# A nanobody against Acinetobacter acylphosphatase

This nanobody covers a helix, the neighbouring strands and a short loop on acylphosphatase from an unclassified Acinetobacter.

Target: MRYLKLTIQGLVQGVGFRRWFMEQALKLHLTGYVKNMDNGDVEAIIVGTYQDVNDMIKLAMAGPHNSKVKQIFYEDLIDIKERDFDNFQIRQ

Starting nanobody: QVQLQESGGGLVQAGGSLRLSCTASGRTDSIDFTGWFRQAPGKEREFVATVYFKGGEIDYADSVKGRFTISRDNAKNTVYLQMNSLKPEDTAVYYCAAFGQPVNNLRRYQLYWGQGTQVTVSS

Co-folded model of the target and the binder:
């Protein structure tokens, strides 16, 4: 299992990005969340197998129609061991 | 940090072949994976092929399976995309992409893109 925090920058708010992200994550059996940040970024936490997490990263590099993903940062989370996600949701 | 330079694009007749190269410089020992994406005019950027450095896993888009081959030469910090049996539909700007760690940050990866190389496949 891999626990990633993603920060996604570019034209990624107001273009249906979070709904698209959630739809892809659900198809990949990922848990976690996606949300808009005040600075215009999108933040996500994704939890799943290495293959499914890697597939989600590839999808995010392309992004949905009308988005422009300029940058993605990710890091492995090592401090969430007591925290489980049982679904995938858009957070505010 | 990591810089990526593509080469090998050009004009080719349908059925022909091209080999793209992506050479990395900078902190190349930190790269998690490298891949190729493409974008045709008026279309969304799409995944073409990736290779993971850990484990060597390779993945292809369905539209290129059997025609394109991704490979790497670690000694040269170079990833190749061999494109055979090219079709007009393969016409696009091809971008190399990689995730690597910034200098002095061992936990966080960031995305780097090359500038792109034009591939044009004529009928």
């Amino acid at each position: 299992m891999r626990y990633l925090k993603l920060t996604i920058q570019g034209l990624v708010q107001g273009v249906g990005f979070r709904r698209w992200f959630m739809e892809q994550a659900l198809k990949l059996h990922l848990t976690g969340y996606v949300k808009n940040m005040d600075n215009g970024d999108v933040e996500a936490i994704i939890v799943g197998t290495y293959q499914d997490v890697n597939d989600m990263i590839k999808l995010a590099m392309a992004g949905p129609h009308n988005s422009k993903v300029k940058q993605i940062f990710y890091e492995d989370l090592i401090d969430i061991k007591e925290r489980d996600f049982d679904n995938f949701q858009i957070r505010q | 940090q990591v810089q990526l330079q593509e080469s090998g694009g050009g004009l080719v007749q349908a059925g022909g072949s091209l080999r793209l190269s992506c050479t990395a410089s900078g902190r190349t020992d930190s790269i998690d994976f490298t891949g190729w994406f493409r974008q045709a005019p008026g279309k969304e950027r799409e995944f073409v092929a990736t290779v993971y450095f850990k484990g060597g896993e390779i993945d292809y888009a369905d539209s290129v399976k059997g025609r394109f081959t991704i490979s790497r030469d670690n000694a040269k910090n170079t990833v190749y995309l061999q494109m055979n049996s090219l079709k007009p539909e393969d016409t696009a700007v091809y971008y190399c992409a990689a995730f690597g760690q910034p200098v002095n940050n061992l936990r966080r990866y960031q995305l780097y893109w090359g500038q792109g190389t034009q591939v044009t496949v004529s009928s």

All structures and binding changes here are computed predictions, not measurements. Numbering runs sequentially along each chain. Swapped residues belong to the binder, and the residues they touch belong to the target. Each variant is built on and compared with the baseline, the best design so far.

## Variant 1

Q: Phe99 touches target Ile57, Met61, Ile72 and Tyr74; Arg108 touches Phe73, and Tyr109 touches Tyr74. Do Phe99 to Ile, Arg108 to Asn and Tyr109 to Trp qualify as an improvement?

A: They don't; predicted binding falls sharply. Trp109 gains a hydrogen bond to Asp76, but Asn108 shifts to Glu75 and Ile99 keeps only Tyr74, suggesting poorer hydrophobic packing.

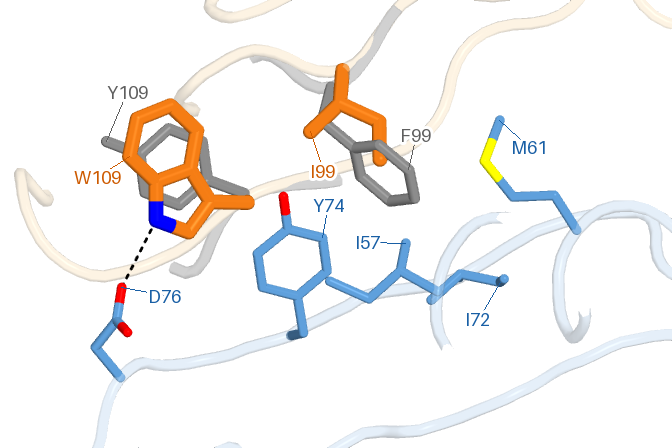
Phe99 to Ile and Tyr109 to Trp (old side chains gray, new orange) near target Met61, Tyr74 and Asp76 (blue). In every panel, a dashed line is a polar contact in that particular model; a bond that most other predictions lack is treated as absent in the text.

## Variant 2

Q: Glu57 grazes target Gln51, Asp59 salt-bridges Lys58, and Tyr109 and Leu111 pair backbones with Tyr74 and Ile72. Is the binder improved by Glu57 to Met, Asp59 to Phe, Tyr109 to Glu and Leu111 to Ser?

A: Apparently not; modelled binding worsens greatly, with no reliable placement. Losing the salt bridge and nonpolar packing may contribute.

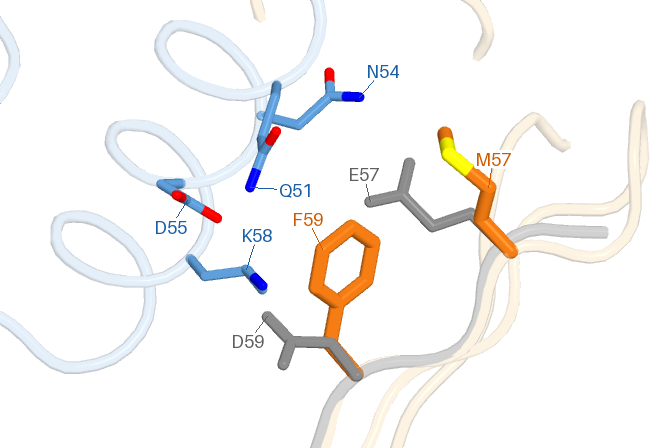
Asp59 to Phe and Glu57 to Met, overlaid on the earlier pose near target Gln51 and Lys58.

## Variant 3

Q: Arg108 rests against target Phe73, and Leu111 against Met61 and Ile72. Do Arg108 to Lys and Leu111 to Phe weaken or strengthen the predicted grip?

A: They weaken it greatly, leaving the pose uncertain. A rigid ring may fit poorly beside the paired backbones.

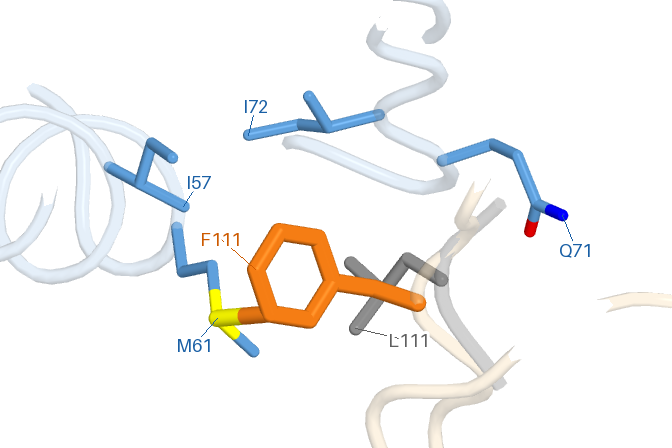
Leu111 to Phe near target Met61 and Ile72.

## Variant 4

Q: Ala97 grazes target Met61, Phe99 covers the hydrophobic patch around Ile57, and Arg108 touches Phe73. Are Ala97 to Leu, Phe99 to Tyr and Arg108 to Met a help or a hindrance?

A: A large predicted hindrance. No dependable pose emerges; extra bulk and a hydroxyl may suit that patch poorly.

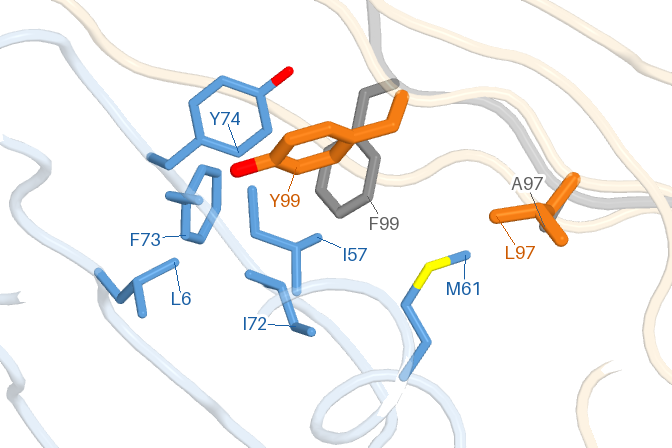
Phe99 to Tyr and Ala97 to Leu, overlaid on the earlier pose near target Ile57 and Met61.

## Variant 5

Q: Phe33, Phe99 and, faintly, Ala97 touch target Met61; Tyr52 touches Asn54. Do Phe33 to Tyr, Tyr52 to Ala, Ala97 to Lys and Phe99 to Tyr make the cut?

A: They don't; computed binding drops steeply and placement is uncertain, perhaps because polar groups now face a greasy surface.

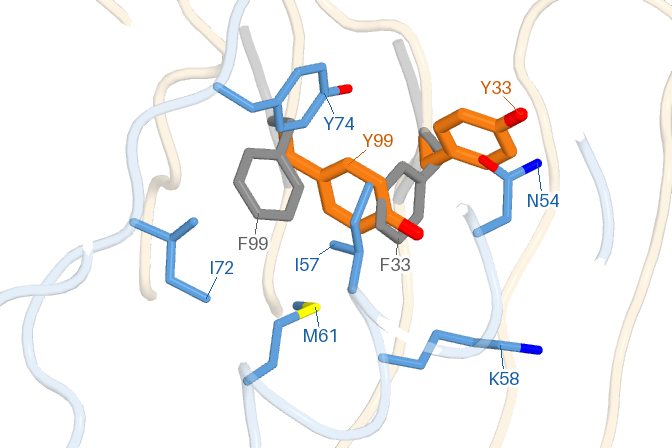
Phe99 to Tyr and Phe33 to Tyr, overlaid on the earlier pose near target Ile57 and Met61.

## Variant 6

Q: Asp32 salt-bridges target Arg2 and hydrogen-bonds to Tyr74; Gly56 and Gln101 lack steady contacts. Do Asp32 to Glu, Gly56 to Lys and Gln101 to Arg improve the binder?

A: It appears so; predicted binding rises, and all three enter the baseline. Glu32 keeps both interactions, the others still lack steady partners, and binder Leu111 loses target Met61. These contacts don't explain the gain.

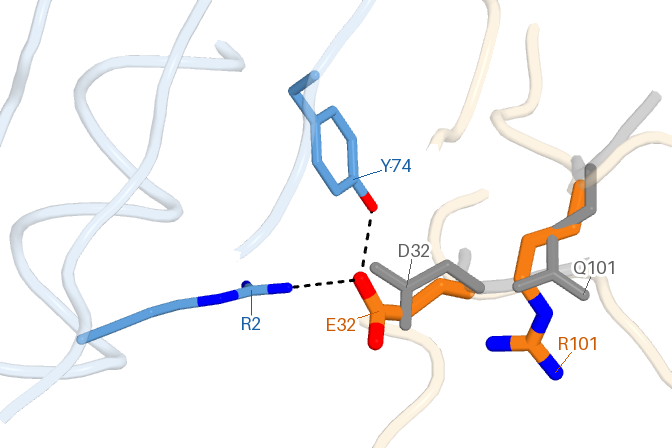
Asp32 to Glu and Gln101 to Arg near target Arg2 and Tyr74.

## Variant 7

Q: Tyr109 and Leu111 pack against and pair backbones with target Tyr74 and Ile72; Asp29 and Leu106 lack steady contacts. Do Asp29 to Glu, Leu106 to Lys, Tyr109 to Gly and Leu111 to Thr loosen or tighten the modelled grip?

A: They tighten it, and all four carry forward. Both backbone pairings survive. Thr111 touches Met61 and adds hydrogen bonds to Gln71 and the Ile72 backbone, plausibly securing the strand edge. Binder Arg101 now reaches target Tyr74, while binder Phe99 loses Met61 and Ile72.

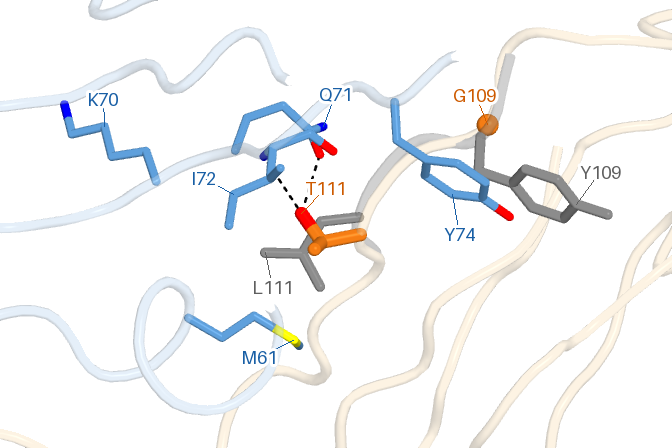
Leu111 to Thr and Tyr109 to Gly near target Gln71, Ile72 and Tyr74.

## Variant 8

Q: Tyr52 touches target Asn54 and Lys58, Arg107 grazes Glu75, and Gly109 and Thr111 hold the strand edge. What is the verdict on Tyr52 to Arg, Arg107 to Leu, Gly109 to Arg and Thr111 to Ala?

A: A major predicted hindrance, without a settled pose. Ala111 lacks threonine's hydroxyl, and Arg52 may repel target Lys58.

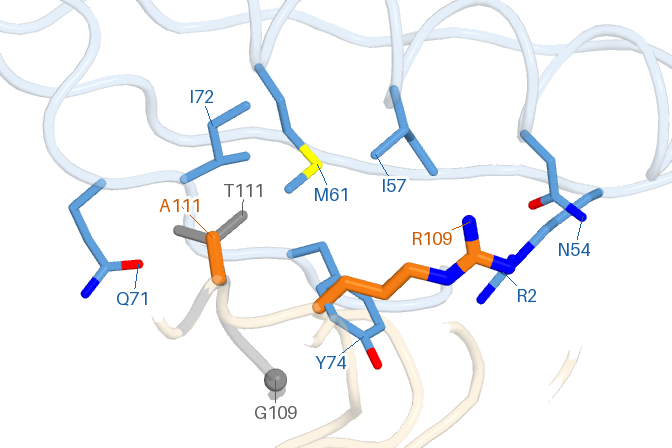
Thr111 to Ala and Gly109 to Arg, overlaid on the earlier pose near target Gln71 and Tyr74.

## Variant 9

Q: Phe99 touches target Ile57 and Tyr74; Arg107 skims Tyr74 through Asp76. Do Phe99 to Trp and Arg107 to Gly qualify as an improvement?

A: They don't; predicted binding goes down. Trp99 additionally reaches Leu4, but binder Phe33 loses target Lys58, so the larger ring may disturb nearby packing.

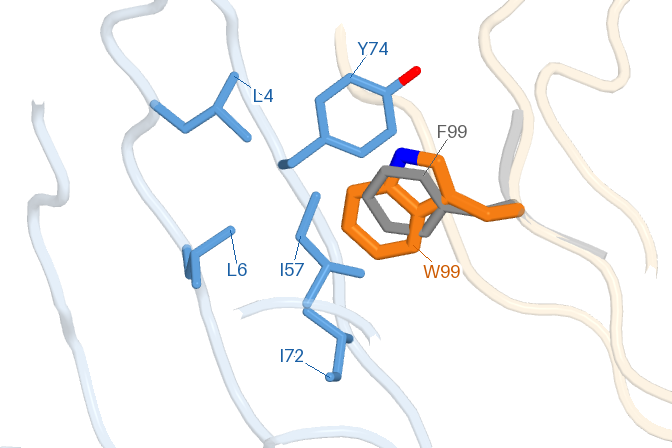
Phe99 to Trp near target Leu4, Ile57 and Tyr74.

## Variant 10

Q: Glu57 grazes target Gln51, and Gly109 pairs with Tyr74. Is the binder improved by Glu57 to Asn and Gly109 to Met?

A: Apparently not; computed binding is much worse. Asn57 still grazes Gln51. Met109 adds packing against Tyr74, but binder Glu32 and Phe33 lose packing against Tyr74 and Ile57, possibly reflecting a shifted fit.

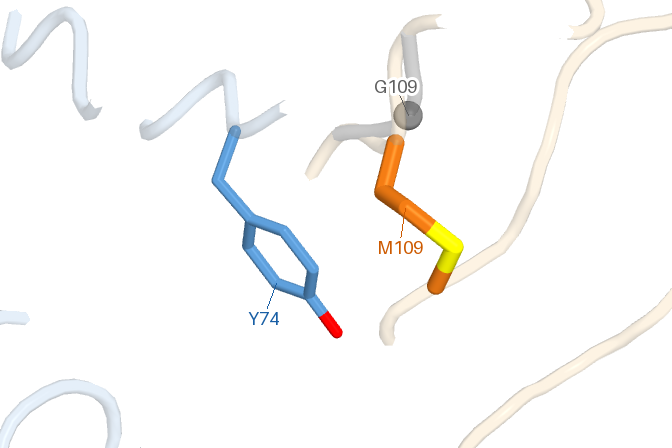
Gly109 to Met beside target Tyr74.

## Variant 11

Q: Arg107 skims target Glu75, Gly109 pairs with Tyr74, and Thr111 hydrogen-bonds to Gln71 and Ile72. Do Arg107 to Leu, Gly109 to Lys and Thr111 to Ile weaken or strengthen the predicted grip?

A: They weaken it severely, leaving no trustworthy pose. Isoleucine keeps threonine's branching but lacks its hydroxyl, which may matter.

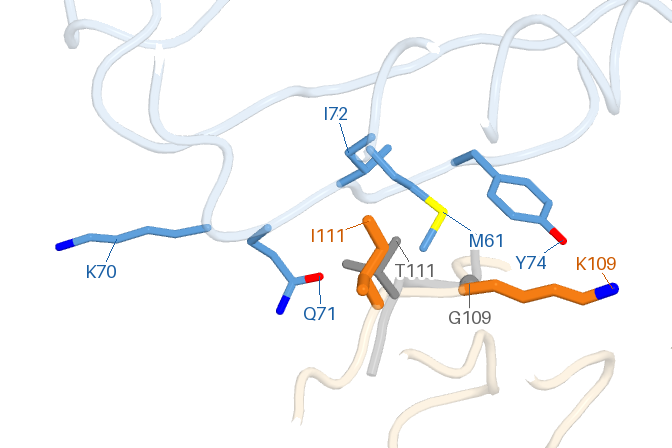
Thr111 to Ile and Gly109 to Lys near target Gln71, Ile72 and Tyr74.

## Variant 12

Q: Arg107 grazes target Glu75, Gln110 touches Phe73, and Thr111 holds Gln71 and Ile72. Do Arg107 to Leu, Gln110 to Phe and Thr111 to His help or hinder?

A: They greatly hinder modelled binding. Placement is unresolved; adjacent rings might disrupt the strand pairing.

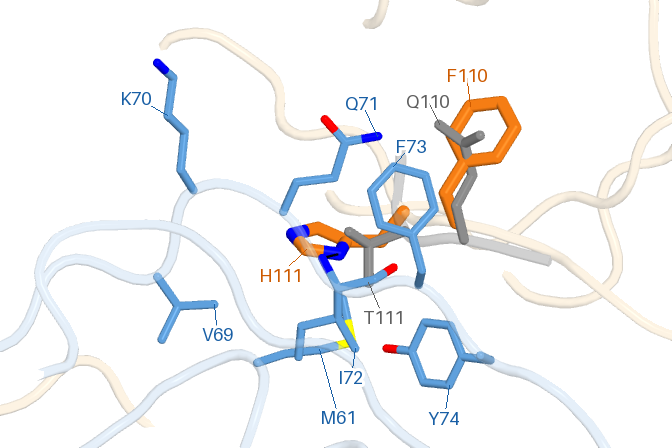
Thr111 to His and Gln110 to Phe near target Ile72 and Phe73.

## Variant 13

Q: Asp59 and Arg101 salt-bridge target Lys58 and Asp76, though each also sits near a like charge. Do Asp59 to Met and Arg101 to Phe earn a place?

A: They don't; predicted binding plunges. Met59 only brushes Asp55 and Lys58, while Phe101 keeps arginine's packing against Tyr74 without its hydrogen bond. The lost polar interactions probably outweigh any relief from repulsion.

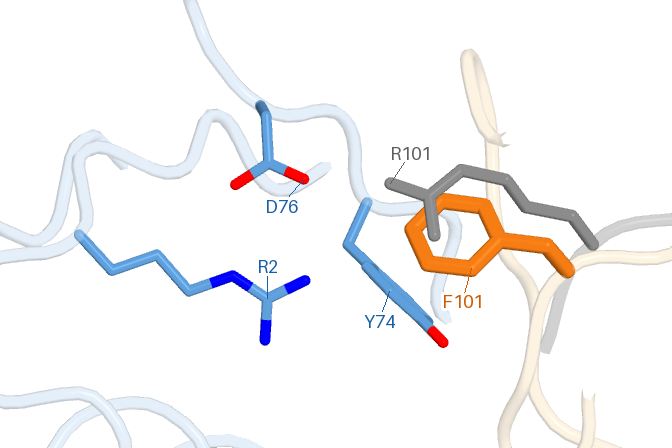
Arg101 to Phe near target Arg2, Tyr74 and Asp76.

## Variant 14

Q: Gly100 grazes target Tyr74; Arg108 and Gln110 lie against Phe73. Do Gly100 to Trp, Arg108 to His and Gln110 to Ala improve the binder?

A: It appears not; computed binding worsens sharply. Trp100's backbone hydrogen-bonds to Tyr74 and Ala110 retains Phe73, but His108 moves to Glu75, perhaps leaving Phe73 poorly covered.

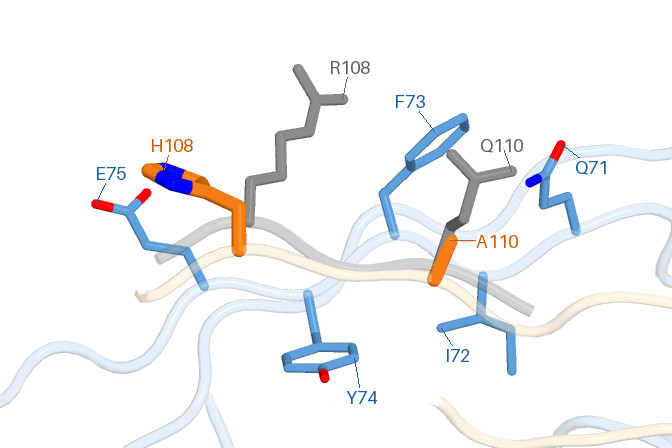
Gln110 to Ala and Arg108 to His near target Phe73 and Glu75.

## Variant 15

Q: Thr50 touches target Lys58, Phe99 touches Ile57, Arg107 skims Glu75, and Thr111 holds Ile72. Do Thr50 to Lys, Phe99 to Glu, Arg107 to Lys and Thr111 to Val loosen or tighten the modelled grip?

A: They loosen it greatly, and the pose becomes unreliable. Lys50 may repel target Lys58, while Glu99 would put charge against a hydrophobic patch.

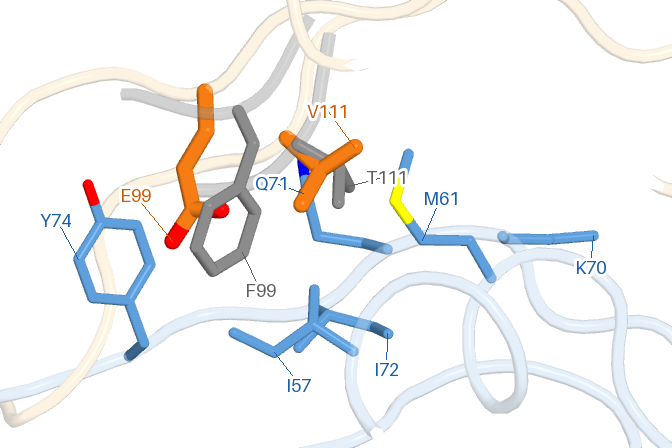
Thr111 to Val and Phe99 to Glu, overlaid on the earlier pose near target Ile57 and Ile72.

## Variant 16

Q: Phe33 leans on the target helix, Arg107 grazes Glu75, Arg108 touches Phe73, and Thr111 holds Ile72. What is the verdict on Phe33 to Leu, Arg107 to Met, Arg108 to Lys and Thr111 to Lys?

A: A large predicted hindrance, with no clear placement. Long, charged Lys111 probably cannot reproduce threonine's close hydrogen bonds.

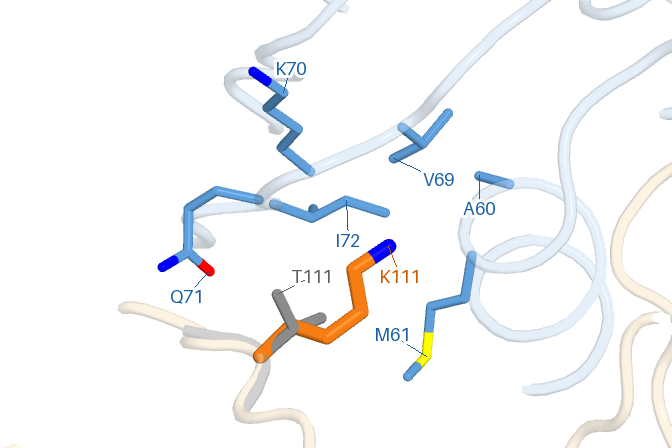
Thr111 to Lys near target Met61, Gln71 and Ile72.

## Variant 17

Q: Ile58 lacks steady contacts; Phe99 touches target Ile57 and Tyr74. Do Ile58 to Thr and Phe99 to Leu qualify as an improvement?

A: They qualify; predicted binding goes up, and both are kept. Leu99 retains both partners, and binder Gly100 and Arg108 gain contacts with target Tyr74, although Glu32 and Phe33 in the binder lose some packing. The smaller leucine may let CDR3 settle better.

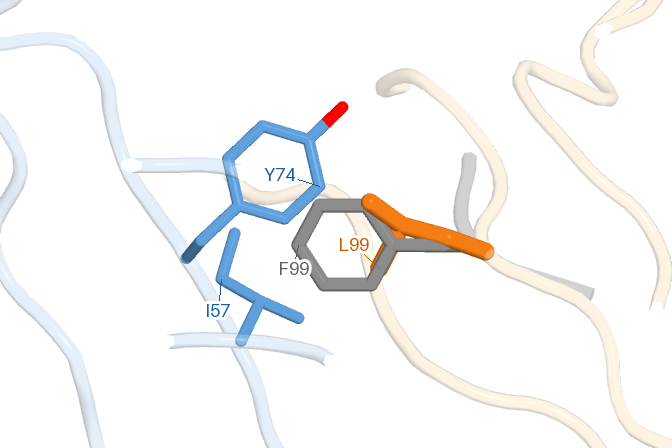
Phe99 to Leu near target Ile57 and Tyr74.

## Variant 18

Q: Pro102 grazes target Tyr74, Gly109 pairs with it, and Arg108 and Gln110 touch Phe73. Is the binder improved by Pro102 to Gly, Arg108 to Trp, Gly109 to Phe and Gln110 to Met?

A: Apparently not; modelled binding is far worse and the pose uncertain. A floppier loop bearing bulky rings may pair poorly with the strand.

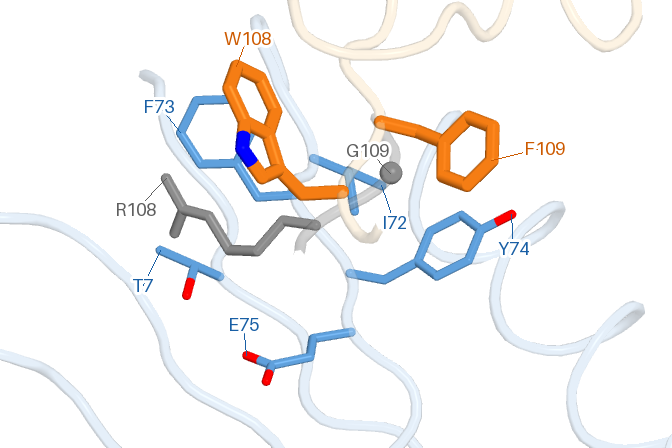
Arg108 to Trp and Gly109 to Phe near target Phe73 and Tyr74.

## What this target wants

Variant 17 is the best design, with a confidently modelled interface and far better predicted binding than the start. It combines the swaps of variants 6, 7 and 17.

Final nanobody: QVQLQESGGGLVQAGGSLRLSCTASGRTESIEFTGWFRQAPGKEREFVATVYFKGKETDYADSVKGRFTISRDNAKNTVYLQMNSLKPEDTAVYYCAALGRPVNNKRRGQTYWGQGTQVTVSS

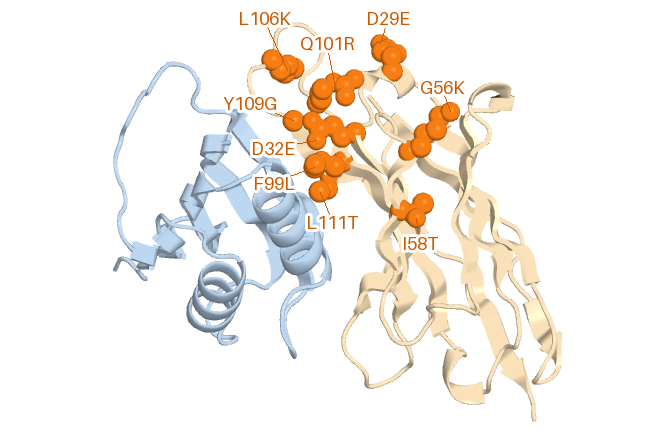
The final complex, with the target pale blue, the binder pale orange and side chains changed from the start as orange spheres.

The predictions favor a CDR3 that pairs with the target strand, binder Gly109 with Tyr74 and binder Thr111 with Ile72, with threonine's hydroxyl adding hydrogen bonds. Binder Arg108 and Gln110 cover target Phe73. Hydrophobic side chains suit the adjoining patch: binder Leu99 against Ile57 and Tyr74, and binder Phe33, Phe37 and Trp113 around Met61. Complementary charges complete the interface, with binder Glu32, Asp59 and Arg107 meeting target Arg2, Lys58 and Glu75, respectively.

They disfavor replacing binder Asp59 or Arg108, enlarging Gly109, or placing Ile, Tyr, Trp or Glu at binder position 99. At 111, only leucine and threonine appear in confidently placed designs. Every variant combines swaps, so these preferences for individual positions remain inferences.